Interviewer: The target is a bacterial periplasmic mercury ion-binding protein: MKATLRTVIFAGTLLTTTSAFAGEQTVTLEVSGMTCASCPYIVKQTLAAVDGVTDVEVSFAEKSAVVTYDDSKTEVAALTAATGDMGFPSTVKE

The starting binder is a nanobody: QVQLVESGGGLVQAGGSLRLSCAASGSVSTMLFMGWYRQAPGKQRELVAAILGSISTDYGDFVKGRFTISRGNAKNTVYLQMNSLSVEDTAVYYCAALFEDESGGKVLYWGQGTQVTVSS

Predicted starting complex, target first:
Amino acid sequence: MKATLRTVIFAGTLLTTTSAFAGEQTVTLEVSGMTCASCPYIVKQTLAAVDGVTDVEVSFAEKSAVVTYDDSKTEVAALTAATGDMGFPSTVKE
Amino acid sequence: QVQLVESGGGLVQAGGSLRLSCAASGSVSTMLFMGWYRQAPGKQRELVAAILGSISTDYGDFVKGRFTISRGNAKNTVYLQMNSLSVEDTAVYYCAALFEDESGGKVLYWGQGTQVTVSS
């Protein structure tokens, strides 16, 4: 009996697949008015409270917020309205 | 559900004072922040004052020591003492509050606003 079993070792790099949900979008907002120590926290929590937002990263140094959202639930206009309503006018950064 | 009830607005002479109050009622959870915003005609809404967490406070740059936010003894109540008012302080003042429930969900609530009018 010939027992030459070629063990196929899956010794490849485990590719981590980042799966975006259907309708998931990422936008960077330029956020004005973050002049207080707690302003970045308020901006982050304001955006996180918008239905459909799944991630928010706020940079005080860059005056920016990177927002990940489900475009079937919300849109960029709702994000900029939310920050504007809280006193932090924002626009889409290109 | 949380409701924010504002009071204390009105007409005041320049150099005068007003005290605004805001009480949160209903099924309240952990307060992340509570505070005051204002919006004048044709301008963007701007932060006036906020209390974050337990007692940390911040103010908008234009306040320049004239206004003081404080917590009341009653359940989730905040006050805004406004001194040395000028016509530039004329606006609708809104109470805002962010609460976090047991599951980590965050909900932002707004009051209906109270008009502050400063006459010269």

What does the site look like?

Designer: It is mostly helical. One stretch of the target, from Thr35 to Asp51, mixes polar Ser38 and Gln45 with Cys36, Tyr41, Ile42, Ala48 and Ala49. Another includes Asp85 and Met86. All structures and outcomes here are computed predictions, not measurements. Numbering is sequential along each chain, not by an antibody scheme. Substitutions are always in the binder, and each candidate is compared with the baseline, the best design so far.

Interviewer: What does p.Leu98Val do to predicted affinity?

Designer: It raises it. The starting design has no reliable pose, whereas this candidate packs Val98, in CDR3, against target Gln45. The shorter side chain may fit more easily beside the helix. This becomes the baseline.

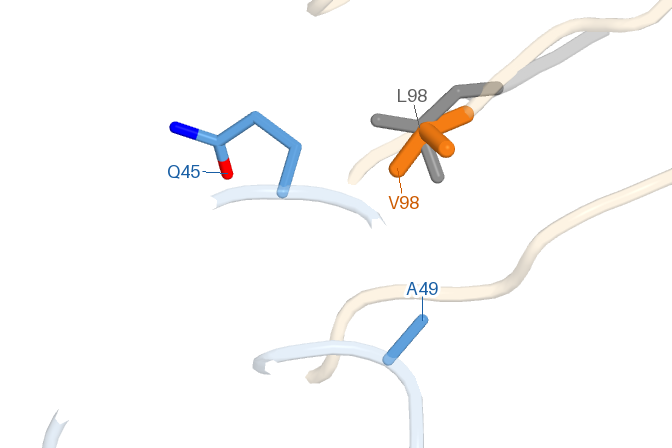
The p.Leu98Val substitution, with the old side chain gray, the new one orange, and target Gln45 and Ala49 blue. Each close-up shows one of several predicted models, with close polar atoms joined by dashes; a bond that most other predictions lack is treated as absent in the text.

Interviewer: Would p.Asp58Leu be expected to bind better or worse?

Designer: Worse, so Asp58 stays. This CDR2 residue packs against target Cys36 and Ser38, and hydrogen-bonds to the Ser38 side chain and the backbone of Ala37 and Ser38. Leucine keeps the packing and reaches target Ile42, but that apparently cannot repay the lost hydrogen bonds.

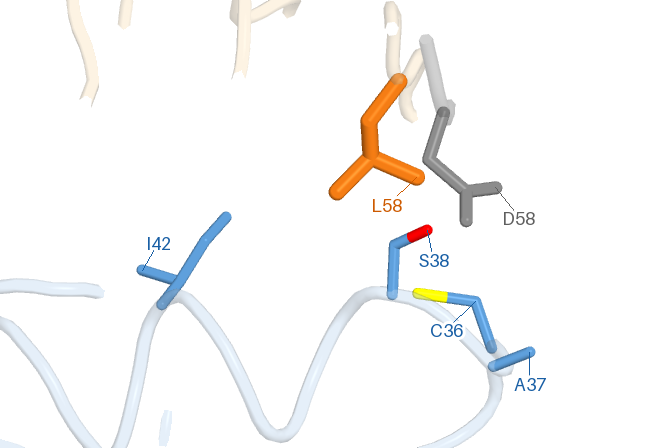
The p.Asp58Leu substitution with target Cys36, Ala37, Ser38 and Ile42.

Interviewer: Does p.Leu108Phe tend to improve or spoil binding in the model?

Designer: It spoils it badly. Binder Leu108 rests against target Met86, and with phenylalanine no dependable pose emerges. The rigid ring may be too bulky there.

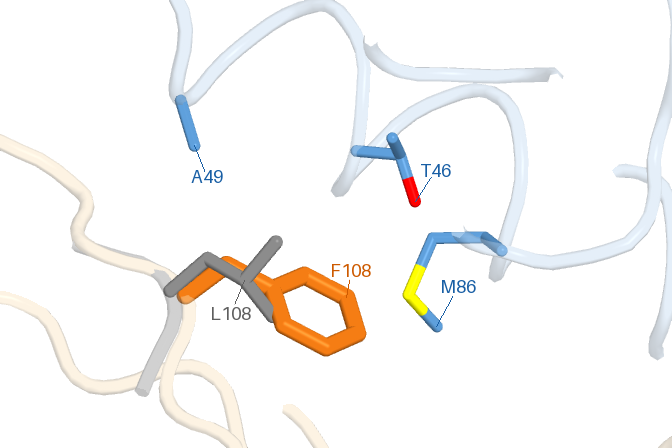
The p.Leu108Phe substitution with target Thr46, Ala49 and Met86.

Interviewer: With p.Phe33Lys, p.Tyr59Val and p.Lys106Phe together, is the modelled binder stronger or weaker?

Designer: Much weaker, and its placement becomes uncertain. In the baseline, Phe33 lies against target Ile42, Gln45 and Met86, and Tyr59 grazes target Cys36. Binder Lys106 hydrogen-bonds to target Gln45 and packs against Ala48 and Ala49. A charge in place of the ring could be costly, as could losing that bond, but the effects cannot be separated.

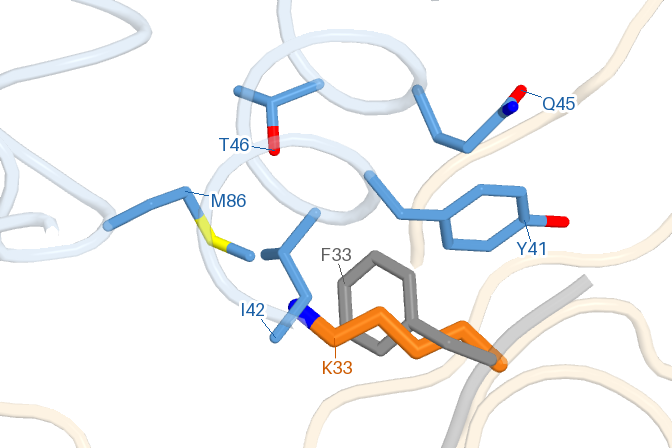
The p.Phe33Lys substitution laid onto the earlier pose, with target Ile42, Gln45 and Met86.

Interviewer: Is p.Gly105Arg worth synthesizing for tighter binding?

Designer: Likely yes, as predicted binding improves. Neither glycine nor arginine holds a steady contact with the target here, so the contacts don't explain the gain. Arg105 joins the baseline.

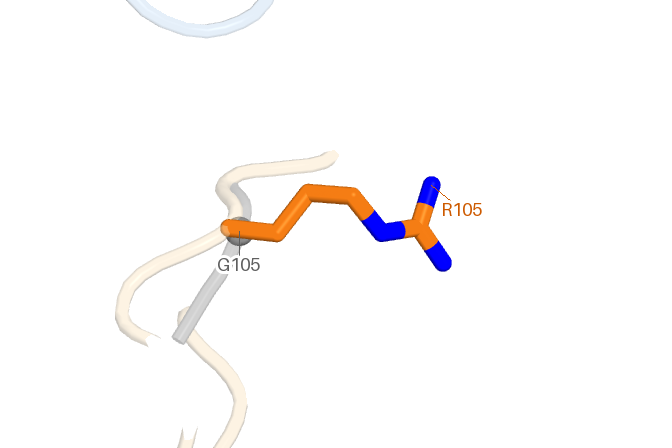
The p.Gly105Arg substitution, with no target residue near enough to draw.

Interviewer: What does going back with p.Val98Leu do to affinity?

Designer: It lowers predicted affinity sharply. Val98 only brushes target Gln45 in this baseline. Leucine packs against it, but binder Leu32 and Phe33 lose their packing with that glutamine, and binder Lys106 loses its hydrogen bond to it. The larger side chain seems to gain its contact at its neighbours' expense. Valine stays.

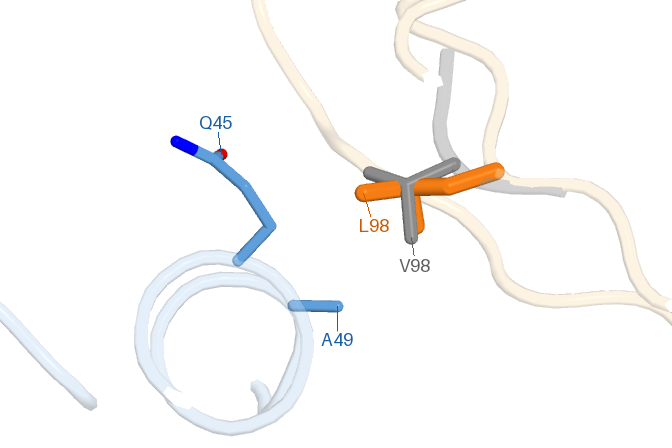
The p.Val98Leu substitution with target Gln45 and Ala49.

Interviewer: Would p.Leu52Thr with p.Asp58Ser bind better or worse?

Designer: Neither; the prediction is about the same, and the baseline stands. Binder position 52 keeps its contact with target Tyr41 but loses Ser38. Binder Ser58 retains the aspartate's contacts except the bond to target Ala37, which suggests that another small polar residue can serve there.

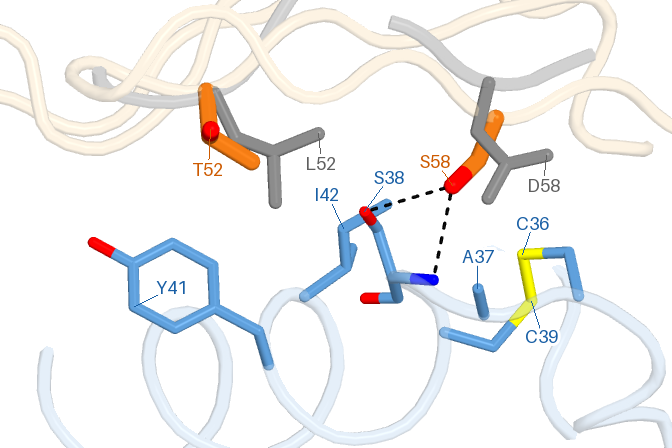
The p.Asp58Ser and p.Leu52Thr substitutions with target Cys36, Ala37, Ser38 and Tyr41.

Interviewer: Do p.Val98Glu, p.Lys106Pro and p.Val107Thr together improve or spoil binding?

Designer: They are predicted to spoil it severely, leaving no trustworthy pose. Glutamate brings a charge to the position beside target Gln45, proline cannot reproduce the lysine's hydrogen bond, and threonine replaces a valine that skims target Ala49. No single substitution can be blamed.

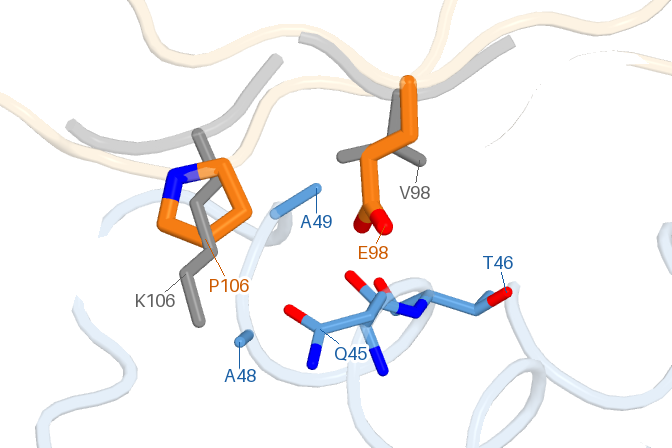
The p.Lys106Pro and p.Val98Glu substitutions laid onto the earlier pose, with target Gln45, Ala48 and Ala49.

Interviewer: With Arg105 now present, would p.Leu108Phe give a stronger or weaker binder?

Designer: Far weaker again, by prediction. Leucine's packing against target Met86 gives way to an unsettled pose, so the arginine does not rescue the ring.

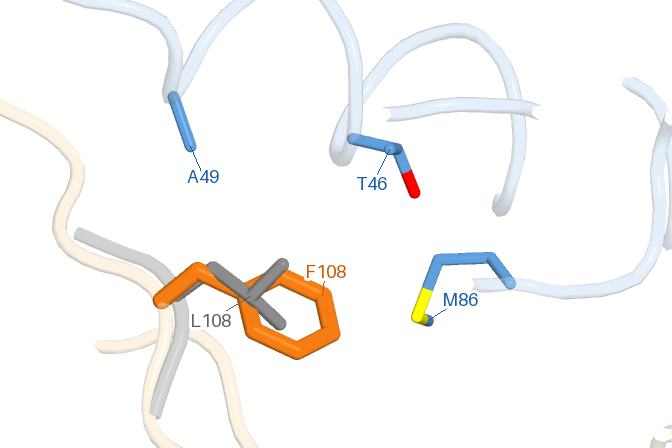
The p.Leu108Phe substitution with target Thr46, Ala49 and Met86.

Interviewer: Is p.Asp58Tyr worth making?

Designer: No, it is expected to bind worse. Tyrosine keeps only the packing against target Cys36, with no hydrogen bonds to Ala37 or Ser38, and binder Phe33 loses touch with target Gln45. Its hydroxyl probably sits too far out to stand in for aspartate.

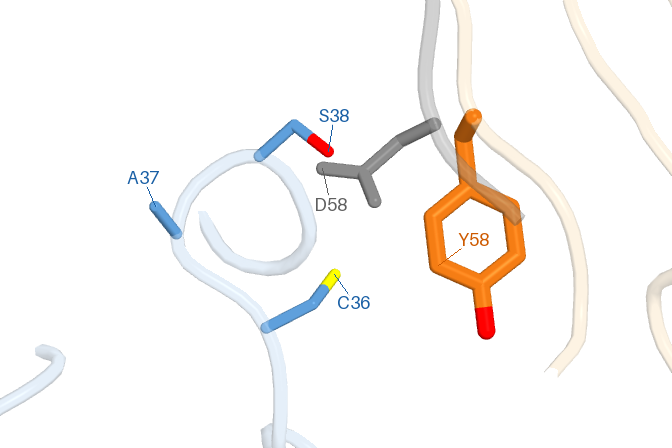
The p.Asp58Tyr substitution with target Cys36, Ala37 and Ser38.

Interviewer: How does p.Val98Gln affect affinity?

Designer: Computed affinity falls steeply. Valine lightly touches target Gln45, while the glutamine candidate cannot be placed with confidence. Taken with leucine, this suggests that longer side chains fit poorly here, polar or not.

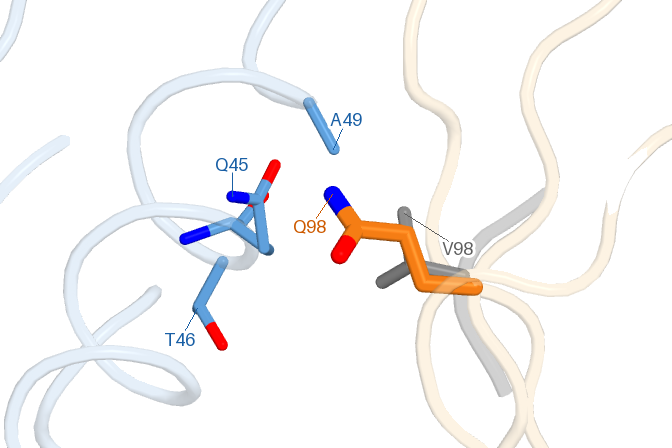
The p.Val98Gln substitution laid onto the earlier pose, with target Gln45, Thr46 and Ala49.

Interviewer: Would p.Leu32Val with p.Leu108Phe bind better or worse?

Designer: Far worse in the model, with no reliable pose. Binder Leu32, in CDR1, normally packs against target Gln45 and hydrogen-bonds through its backbone to target Tyr41. Since p.Leu108Phe is so damaging alone, this says little about valine.

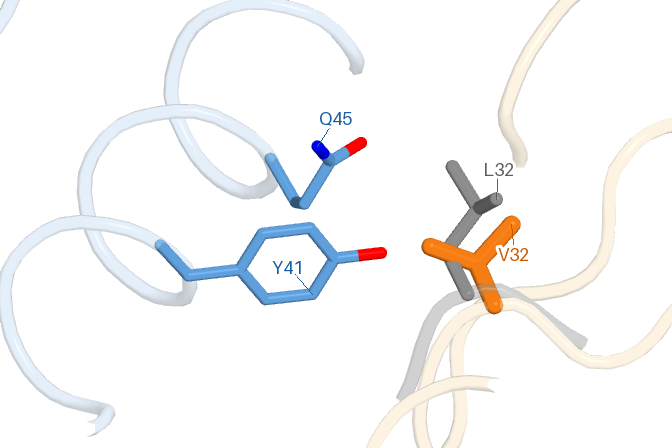
The p.Leu32Val substitution with target Tyr41 and Gln45.

Interviewer: Does p.Leu32Asn tend to improve or spoil binding?

Designer: It greatly spoils predicted binding. Yet asparagine keeps the contacts with target Tyr41 and Gln45, and binder Leu47 gains one with target Ile42. The contacts don't account for the drop, though leucine's hydrophobicity may matter.

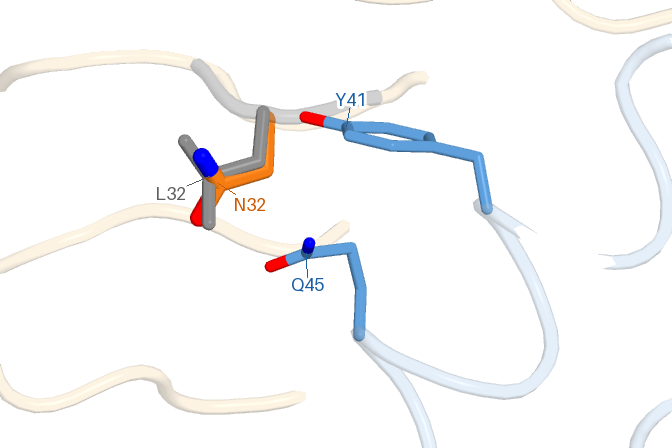
The p.Leu32Asn substitution with target Tyr41 and Gln45.

Interviewer: Would you call a candidate with p.Asp58Arg, p.Tyr59Phe and p.Leu108Val stronger or weaker?

Designer: Much weaker, as computed, and without a convincing pose. It alters the residues that bond to target Ala37 and Ser38, graze Cys36 and pack against Met86 all at once, so their shares of the loss are unknown.

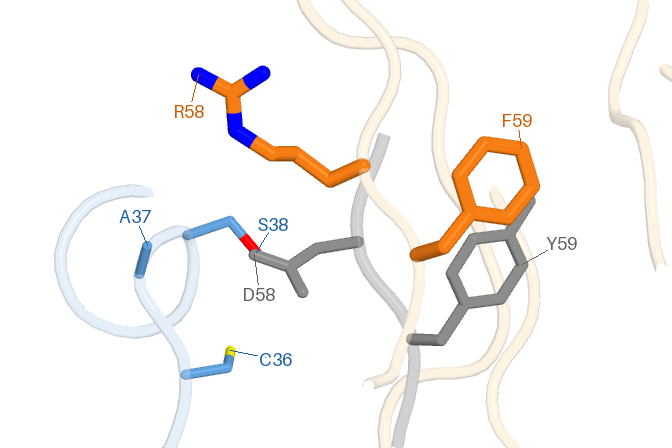
The p.Asp58Arg and p.Tyr59Phe substitutions with target Cys36, Ala37 and Ser38.

Interviewer: Is p.Phe33Tyr worth synthesizing?

Designer: No, it is predicted to bind worse. The ring still meets target Ile42, Gln45 and Met86, but hydrogen bonds disappear between the binder's Leu32 backbone and target Tyr41, and between binder Tyr37 and the target's Met86 backbone. Accommodating the hydroxyl may shift the interface.

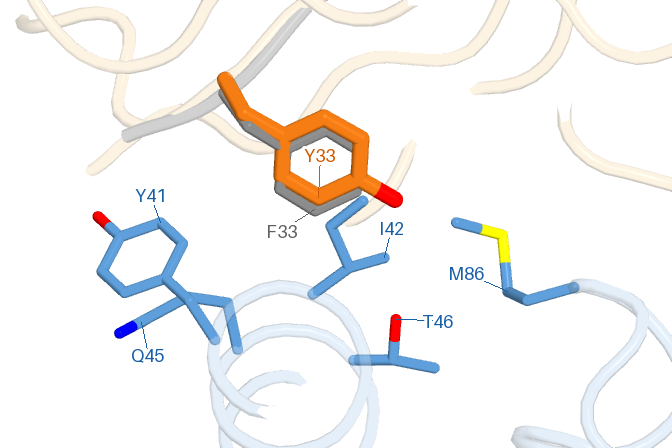
The p.Phe33Tyr substitution with target Tyr41, Ile42, Gln45 and Met86.

Interviewer: What does p.Leu32Phe do to affinity?

Designer: It lowers it in the model. The contacts with target Tyr41 and Gln45 persist, and binder Leu47 and Leu52 both gain packing against target Ile42. That leaves the loss unexplained, and shows that added contacts need not help. Leu32 stays.

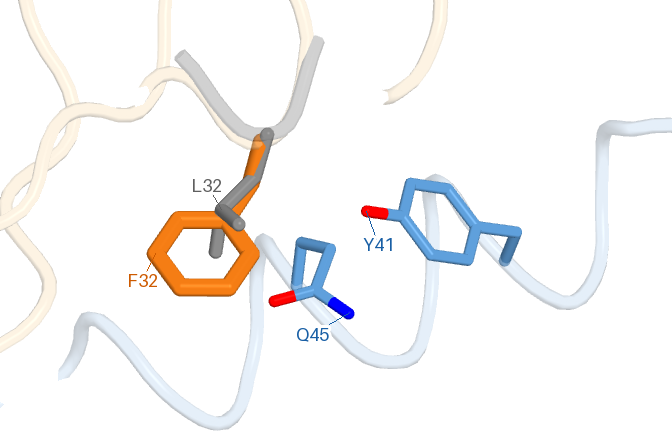
The p.Leu32Phe substitution with target Tyr41 and Gln45.

Interviewer: Would p.Ser56Thr with p.Val107Tyr bind better or worse?

Designer: Better, by prediction, and both enter the baseline. Thr56 brushes target Ser38, where serine had no steady contact, and Tyr107 skims target Ala49 as valine did. Elsewhere, binder Arg105 gains a salt bridge with target Asp51, while binder Tyr37 loses its bond to the target's Met86 backbone. The bridge may explain the gain, but neither substitution can be credited alone.

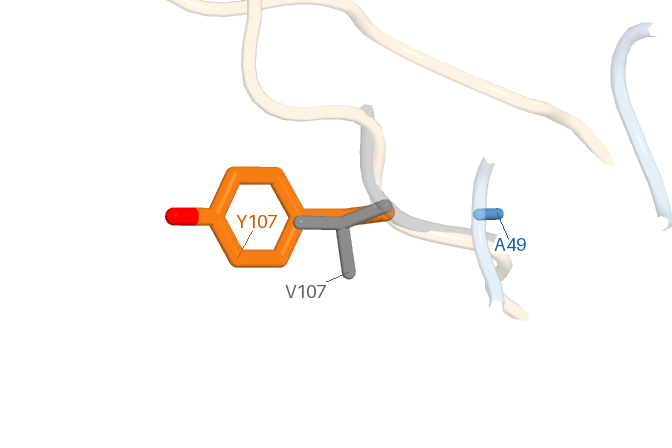
The p.Val107Tyr substitution with target Ala49.

Interviewer: Does p.Lys106Val improve or spoil binding?

Designer: It is expected to spoil it. Valine still packs against target Ala48 and Ala49 but cannot hydrogen-bond to Gln45. Binder Phe33 and Val98 also lose their packing with that glutamine, as binder Trp110 does with target Asp85. The lysine's bond may help seat the wider interface.

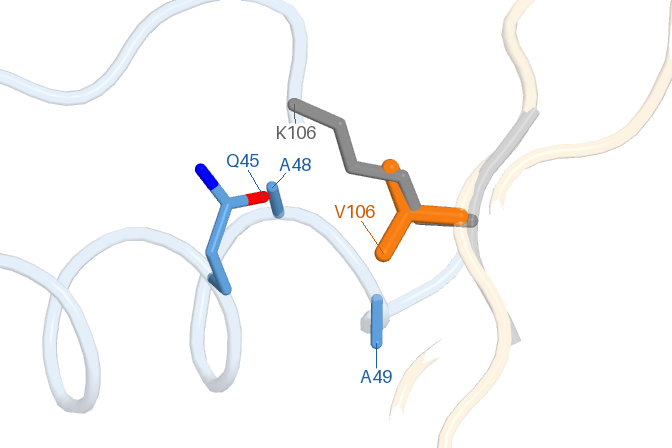
The p.Lys106Val substitution with target Gln45, Ala48 and Ala49.

Interviewer: Is a candidate with p.Ser54Asp, p.Ile55Gly and p.Lys106Arg worth making?

Designer: Likely yes; predicted binding improves, and it becomes the baseline. Arg106 keeps the lysine's contacts and adds packing against target Gln45, although binder Asp58 loses its bond to target Ala37. Binder positions 54 and 55 have no steady contact before or after. Arginine offers the visible explanation, but the other substitutions could act through loop shape.

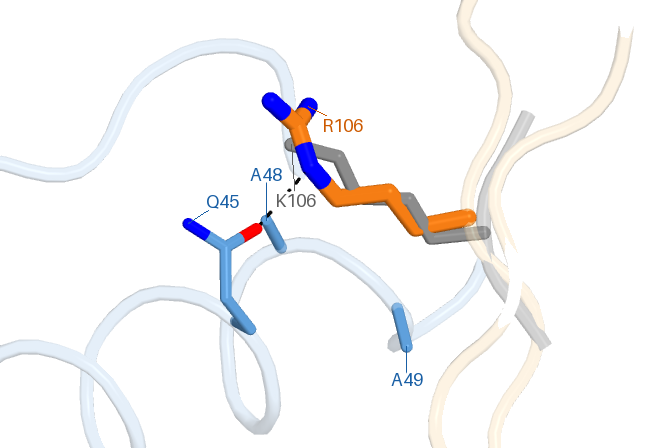
The p.Lys106Arg substitution with target Gln45, Ala48 and Ala49.

Interviewer: Which design ranks best overall?

Designer: That candidate: QVQLVESGGGLVQAGGSLRLSCAASGSVSTMLFMGWYRQAPGKQRELVAAILGDGTTDYGDFVKGRFTISRGNAKNTVYLQMNSLSVEDTAVYYCAAVFEDESGRRYLYWGQGTQVTVSS

It carries p.Ser54Asp, p.Ile55Gly, p.Ser56Thr, p.Leu98Val, p.Gly105Arg, p.Lys106Arg and p.Val107Tyr. It is predicted to bind far better than the start, with a confidently modelled interface.

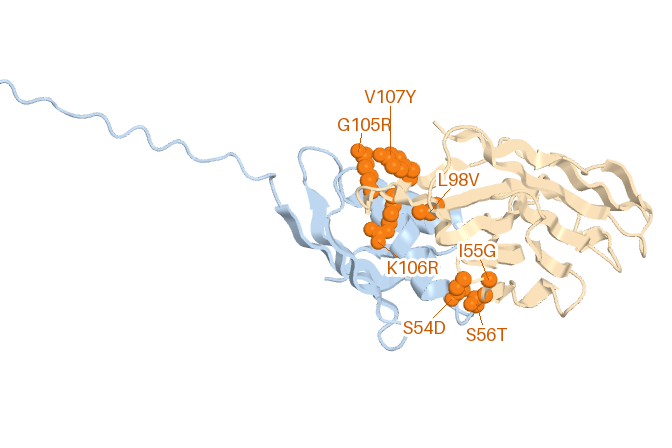
The whole final complex, with the target pale blue, the binder pale orange and side chains that differ from the start as orange spheres.

Interviewer: What does this target want from a binder?

Designer: The predictions favor surrounding target Gln45 with binder Leu32, Phe33, a compact Val98 and a long hydrogen-bond donor at 106, arginine in the best design. Around target Met86 they favor hydrophobic packing from binder Phe33, Tyr37, Ala96, Leu108 and Trp110. Target Ser38 suits a small hydrogen-bonding partner at binder position 58, with binder Leu52 packing alongside, and target Asp51 pairs with binder Arg105.

They argue against longer side chains at binder position 98, phenylalanine at 108, leucine or tyrosine at 58, tyrosine at 33, asparagine or phenylalanine at 32, and valine at 106. Several of those keep their own packing while neighbours lose contacts, so the predictions favor side chains that fit without disturbing the rest of the interface.